Designing a minibinder against a glutaredoxin-like protein

The starting design is a helical minibinder of 78 residues: SRRERLEDLLRRLQEAYDRLRDRLPASRVRRYRKKIDYFRVSVGELFEGGEDPAEIDEYIGFFRYVLREMERELRRVA

Its target is a glutaredoxin-like protein from leotiomyceta, possibly a single domain of it: MLQHSLRLTLFTHDTCSLCMDAKAVMSKVWDRRHFEYTEVNIKAPDQTKWKHLYEFDIPVVHVDRTATLASTQGQTTAAAAKLKHRFNEAELEKAMDEVEKA

Structure prediction before any mutation:
């Protein structure tokens, strides 16, 4: 198993049923190809910018190269490659492939 | 400058909103209004508080994302 080349950040909140579906998709892909996984609860007090950006689009997944993020304990940005709302395993893997090629 | 770029983006967000508000469902219009209102207040506070370059760059990114989404909407309704 390689050290993580990608970080996937899931923007979510407590009671989001589509977010549960997104987690299931991410879990199945993770079983085949590892990535660093983090969550941002957009309702947390320190996440107000992300809340206002994504509150009507959740779940949102950012796909970042860890090399791009590594030197700063890196913040993902609004420019990150992303999937929104509904997505499946193939769509997620395609996004991961595109980011790894960059 | 970063400040001028951010002010330009805010102006462009408002212009895009004004063109969309009569062409989209009311609920979607309200979602965009809420985002613009939040960001306008937050940027006002940023300019009063010393204009941290990293924070300005973060808002530029957020505004570009929202503007791109609104411009996509404008193309659909045109």

The binder sits against the target along its second and third helices. On helix 2, Arg31 touches target Phe56, Lys34 pairs with target Glu55, and Lys35 reaches target Asp57 and the Leu53 backbone. Tyr38 and Phe39 lie along the target helix spanning Thr48 to Tyr54. On helix 3, Phe62 and Tyr65 meet target Leu53 and its neighbors, Glu55, Glu58 and Tyr59 gather around target Lys49, and Glu69 pairs with target Lys84.

All structures and binding effects here are computed, and none has been tested experimentally. Each trial alters the incumbent, the best design so far, and residues belong to the binder unless assigned to the target.

Problem 1. What happens with leucine in place of Tyr38 and valine in place of Phe39?

Solution. Predicted affinity decreases sharply. The two rings cover target Thr48, Lys49, His52 and Leu53, and without them the binder finds no reliable placement. Smaller side chains probably leave that helix poorly covered.

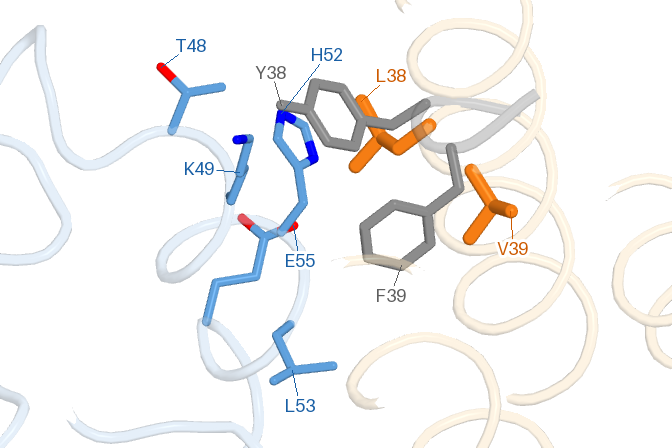
Leu38 and Val39 (orange) replace tyrosine and phenylalanine (gray), overlaid on the earlier pose beside target Thr48, Lys49, His52 and Leu53 (blue). Throughout, dashed lines are the polar contacts of just the one model drawn; the description keeps to bonds found in a majority of the models.

Problem 2. How does glutamine in place of Phe62 fare?

Solution. It comes out behind in the prediction. Phenylalanine nestles among target Lys49, Trp50, Leu53 and Ala78, whereas the variant's position is uncertain. A polar amide seems ill suited to this largely nonpolar patch.

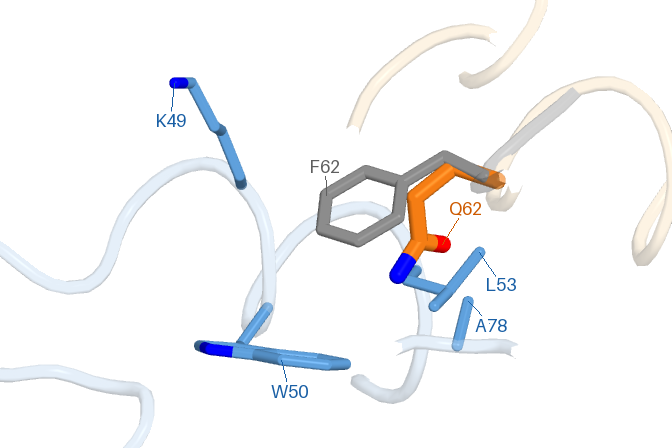
Glutamine in place of Phe62, overlaid near target Lys49, Trp50, Leu53 and Ala78.

Problem 3. What does glutamine in place of Arg31 do?

Solution. Predicted affinity increases, making this the incumbent. Either side chain rests against target Phe56, and Phe39 gains contact with target His52. Removing a positive charge near Lys34 and Lys35 may help, though the contacts do not settle the cause.

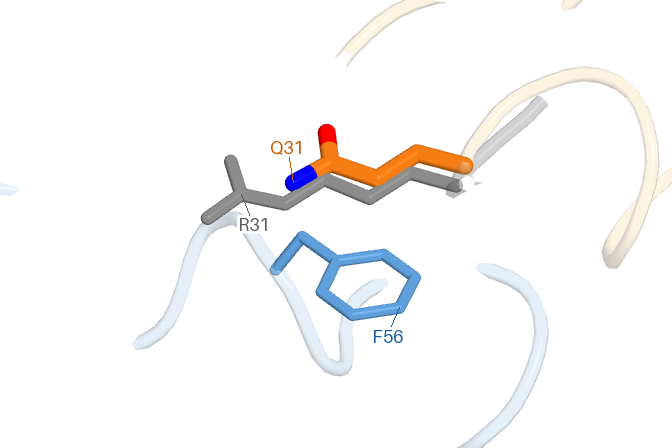
Glutamine in place of Arg31, beside target Phe56.

Problem 4. What follows from alanine in place of Glu48 and methionine in place of Phe62?

Solution. The pair comes out ahead in the prediction and is kept. Position 48, on helix 2, has no lasting target contact, while methionine meets the same partners as phenylalanine. Its flexible, nonpolar chain may fit them better, but either substitution could be responsible.

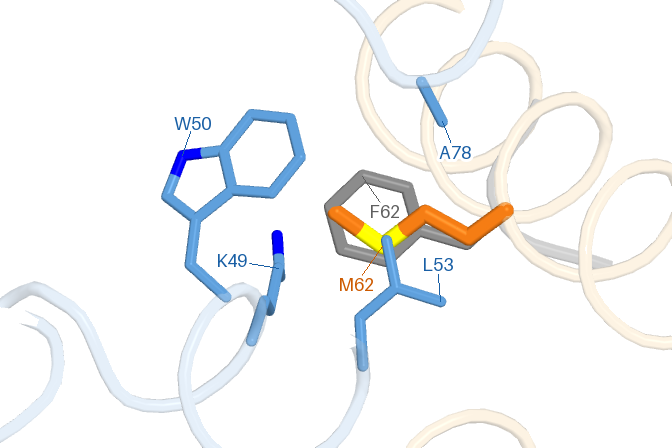
Methionine in place of Phe62, among target Lys49, Trp50, Leu53 and Ala78.

Problem 5. What about alanine in place of Gly61 and lysine in place of Arg72?

Solution. Predicted affinity increases, and both helix 3 substitutions carry forward. Glycine only grazes target Ala78, whereas alanine rests on target Ala78 and Ala79. Position 72 makes no consistent contact. Glu58 gains target Thr77 and Ala78, while some contacts with target Lys49 and Leu53 lapse. The added methyl may fill a gap and steady the helix, although its effect is not isolated.

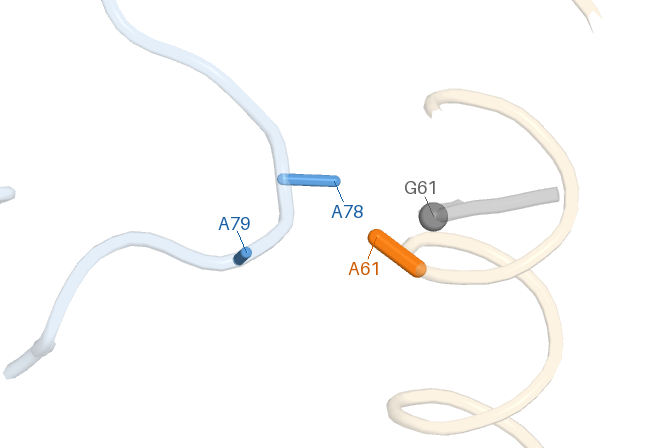
Alanine in place of Gly61, beside target Ala78 and Ala79.

Problem 6. What results from glutamine in place of both Tyr38 and Tyr65?

Solution. The variant comes out far behind in the prediction. Position 38 keeps target His52 but loses target Thr48. Tyr65 lies against target Leu53, Tyr54 and Lys82 and hydrogen-bonds to target Asp57 and Lys84; glutamine only touches target Ala78 and bonds to target Lys82. Lost aromatic surface is a likely cost.

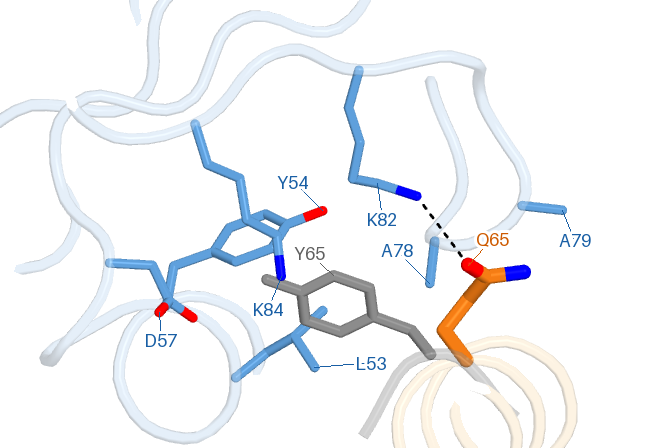
Glutamine in place of Tyr65, near target Leu53, Tyr54, Ala78 and Lys82.

Problem 7. How do histidine in place of Gln31 and aspartate in place of Glu69 fare?

Solution. Predicted affinity is about unchanged, so the incumbent stays. Histidine still meets target Phe56, and the shorter acid retains the salt bridge to target Lys84, suggesting some tolerance at both positions.

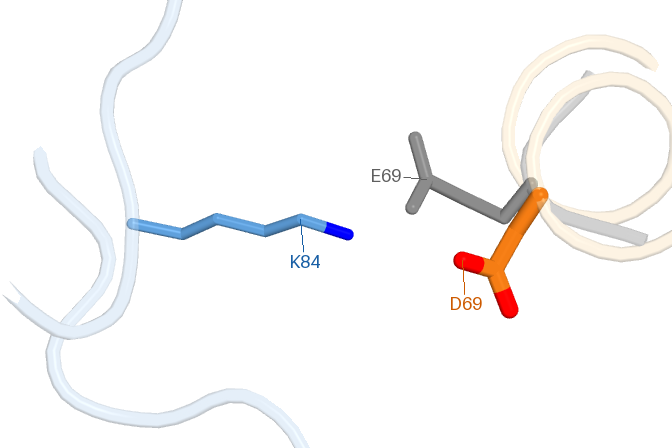
Aspartate in place of Glu69, beside target Lys84.

Problem 8. What happens with leucine in place of Gln31 and methionine in place of Tyr65?

Solution. Predicted affinity decreases greatly. No dependable arrangement emerges, so the new contacts are unknown. Methionine lacks the ring and hydroxyl that engage target Leu53, Asp57 and Lys84, a plausible cause, though Leu31 may contribute.

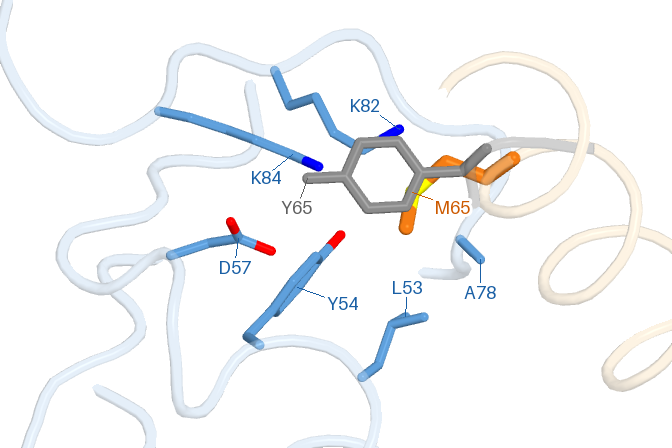
Methionine in place of Tyr65, with target Leu53, Tyr54, Asp57 and Lys84.

Problem 9. What does tryptophan in place of Met62 do?

Solution. It comes out far behind in the prediction. Tryptophan still touches target Lys49, Leu53 and Ala78, but Glu58 loses target Thr77 and Ala78. The bulky ring may keep helix 3 from seating closely.

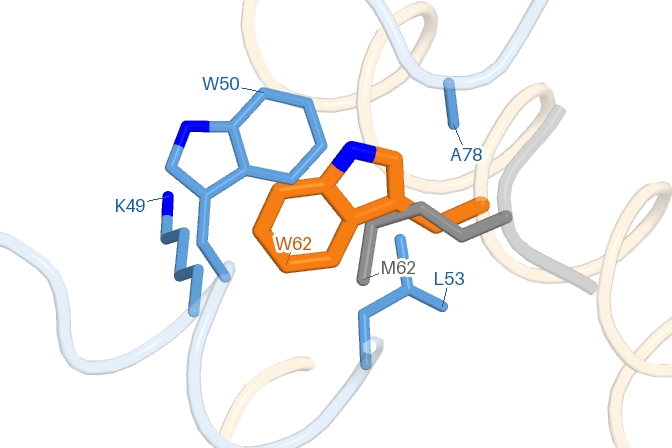
Tryptophan in place of Met62, among target Lys49, Trp50, Leu53 and Ala78.

Problem 10. What about histidine in place of Met62 and aspartate in place of Glu69?

Solution. A large decrease in predicted affinity follows. Histidine leaves target Lys49 and Leu53 for target Tyr54 and Lys82, while aspartate keeps target Lys84. Since Asp69 is tolerated in trial 7, the polar ring is the likelier cause.

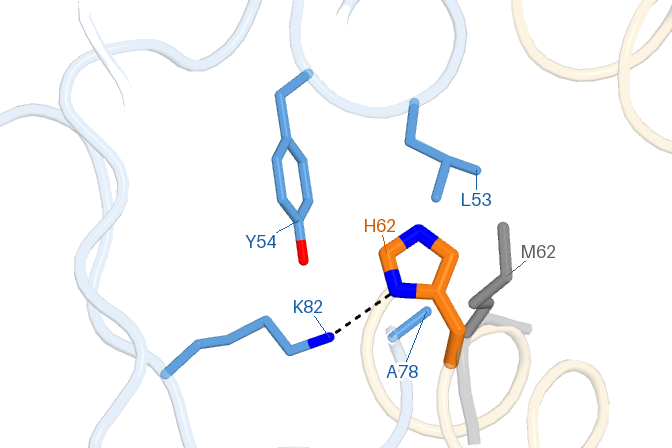
Histidine in place of Met62, with the old binder overlaid on the new pose near target Leu53, Tyr54, Ala78 and Lys82.

Problem 11. What follows from glutamine in place of Glu58 and glutamate in place of Ala61?

Solution. The pair comes out about level in the prediction and is not kept. Position 58 loses its salt bridge to target Lys49 and shifts its backbone hydrogen bond from target Ala78 to Thr76. Glu61 adds contact with target Thr77. Gains and losses may cancel.

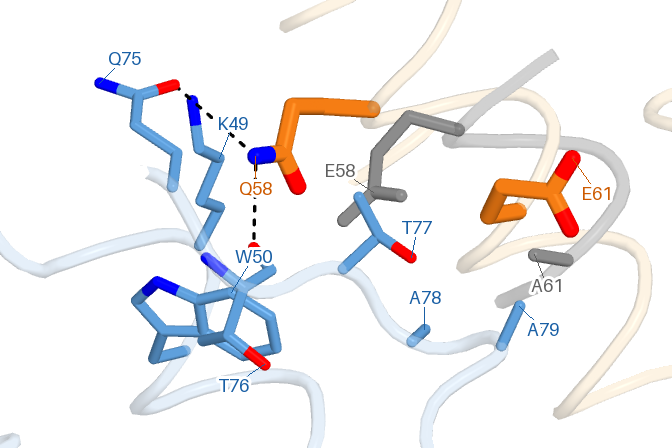
Glutamine in place of Glu58 and glutamate in place of Ala61, near target Lys49 and Thr76 through Ala79.

Problem 12. How do tyrosine in place of Gln31 and aspartate in place of Glu69 fare?

Solution. Predicted affinity decreases. Contacts with target Phe56 and Lys84 persist, but Asp69 now lies near the like charge of target Asp57. Repulsion or the larger ring could matter; trial 7 suggests aspartate is not always costly.

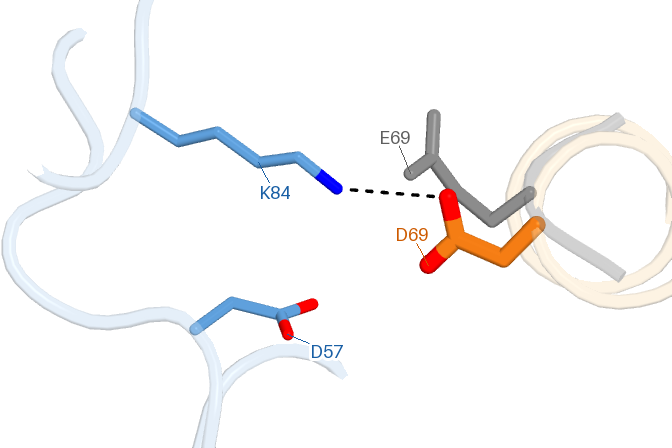
Aspartate in place of Glu69, near target Asp57 and Lys84.

Problem 13. What results from leucine in place of Phe63 and aspartate in place of Glu73?

Solution. This variant comes out ahead in the prediction and becomes the incumbent. Neither helix 3 position consistently touches the target, so the effect is presumably indirect. Lys34, Lys35 and Tyr38 gain target Phe56, Asp57 and Lys49 respectively, while Glu58 releases target Thr77 and Ala78.

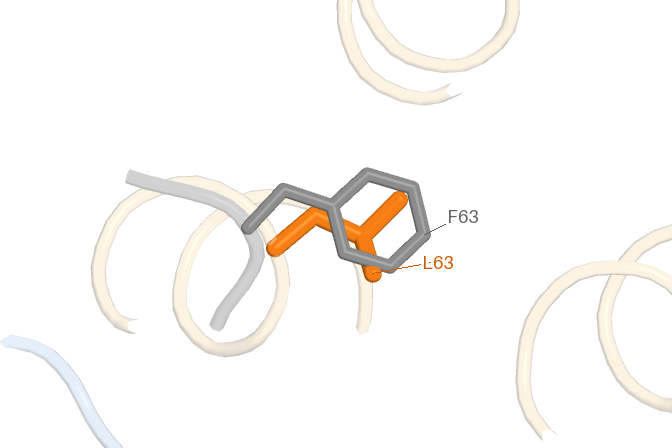
Leucine in place of Phe63, with no target residue close enough to draw.

Problem 14. What happens with histidine in place of Lys35 and threonine in place of Tyr65?

Solution. Predicted affinity decreases steeply. Both original residues engage target Leu53 and Asp57, and the variant cannot be placed with confidence. The shorter replacements probably fail to reach those partners.

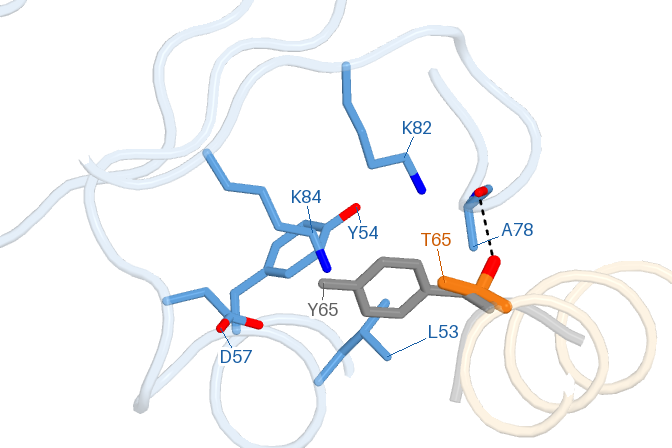
Threonine in place of Tyr65, with target Leu53, Tyr54, Asp57 and Lys84.

Problem 15. What about serine in place of Tyr38 and leucine in place of Tyr65?

Solution. Together they come out far behind in the prediction. Serine retains only target His52, and leucine only target Leu53. As in trial 6, smaller side chains appear unable to match the tyrosines' broad packing and hydrogen bonding.

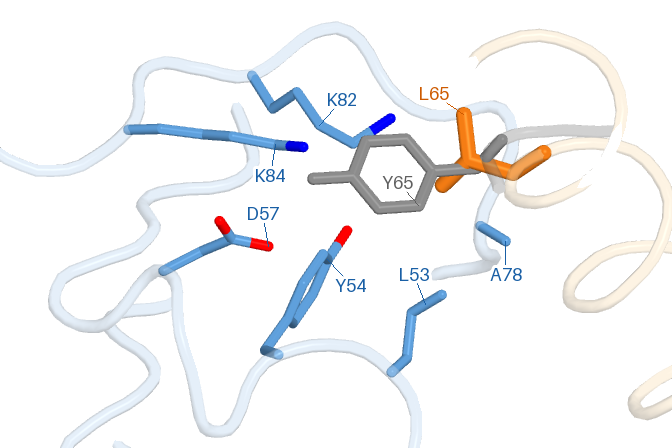
Leucine in place of Tyr65, near target Leu53, Tyr54, Asp57 and Lys84.

Problem 16. What does serine in place of Lys35 do?

Solution. This substitution alone greatly decreases predicted affinity. Serine bonds to the backbone of target His52 instead of Leu53 and loses the salt bridge to target Asp57. Neighboring Lys34 also loses target Glu55 and Phe56. Lysine's length and charge both seem to suit this acidic loop.

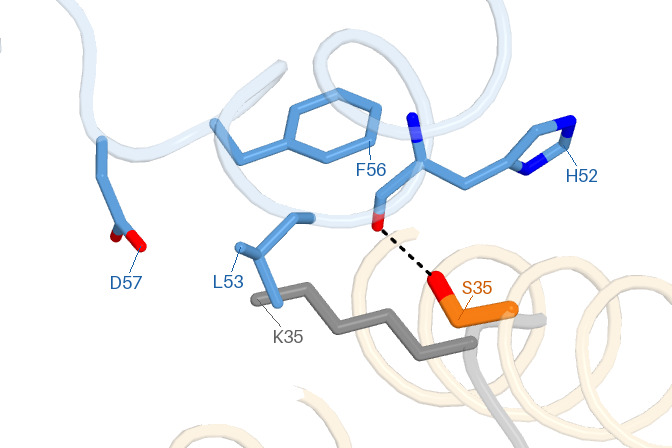
Serine in place of Lys35, near target His52, Leu53, Phe56 and Asp57.

Problem 17. How do arginine in place of Gln31 and leucine in place of Met62 fare?

Solution. They come out far behind in the prediction. Both positions keep their partners, but salt bridges from Lys35 to target Asp57 and from binder Glu55 to target Lys49 disappear. Arginine reverses trial 3, and branched leucine may fit less well, though their shares cannot be separated.

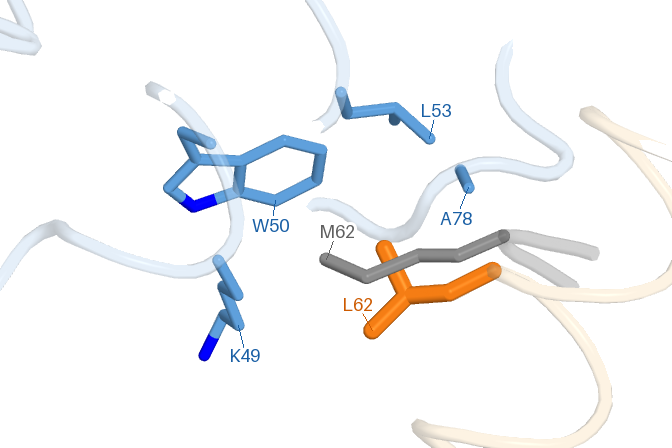
Leucine in place of Met62, among target Lys49, Trp50, Leu53 and Ala78.

Problem 18. What follows from phenylalanine in place of Gln31 and histidine in place of Met62?

Solution. Predicted affinity decreases sharply. The modeled complex is too uncertain to reveal new contacts. Trials 2 and 10 suggest that polarity at position 62 is unfavorable beside target Leu53, but Phe31 may also play a part.

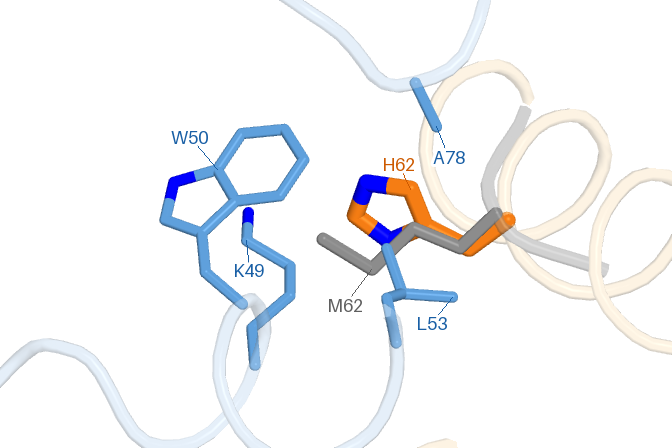
Histidine in place of Met62, with target Lys49, Trp50, Leu53 and Ala78.

The best design is the incumbent from trial 13, which comes out far ahead of the start in the prediction and has a confidently modeled interface. It carries Gln31, Ala48, Ala61, Met62, Leu63, Lys72 and Asp73.

Its sequence is: SRRERLEDLLRRLQEAYDRLRDRLPASRVRQYRKKIDYFRVSVGELFAGGEDPAEIDEYIAMLRYVLREMEKDLRRVA

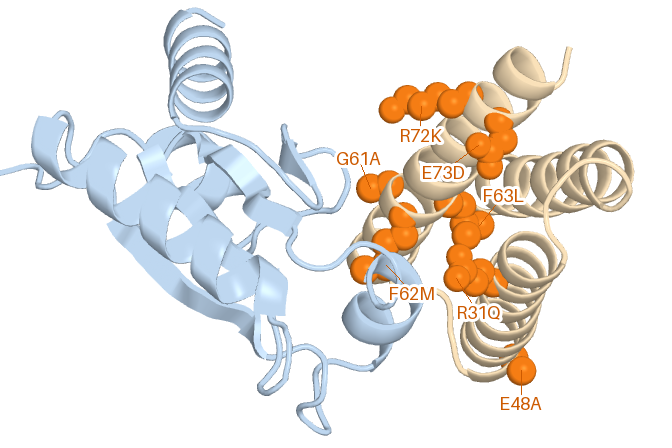
The final complex, with the target pale blue, the binder pale orange and side chains that differ from the start as orange spheres.

For this target, the predictions favor nonpolar packing around its Leu53, bordered by complementary charges. Position 62 does best with flexible methionine, and tyrosines at 38 and 65 supply broad contact, although those tyrosines are changed only alongside other residues. Position 35 favors a long, positive lysine reaching target Asp57. Lys34 pairs with target Glu55, while binder acids at 55, 58 and 69 face target Lys49 and Lys84. At the edges, glutamine is preferred to arginine at 31, alanine at 61 fits against target Ala78, and substitutions outside the interface can help too.

The predictions argue against polar or very bulky residues at 62, a short neutral residue at 35, and trading the interface tyrosines for smaller side chains.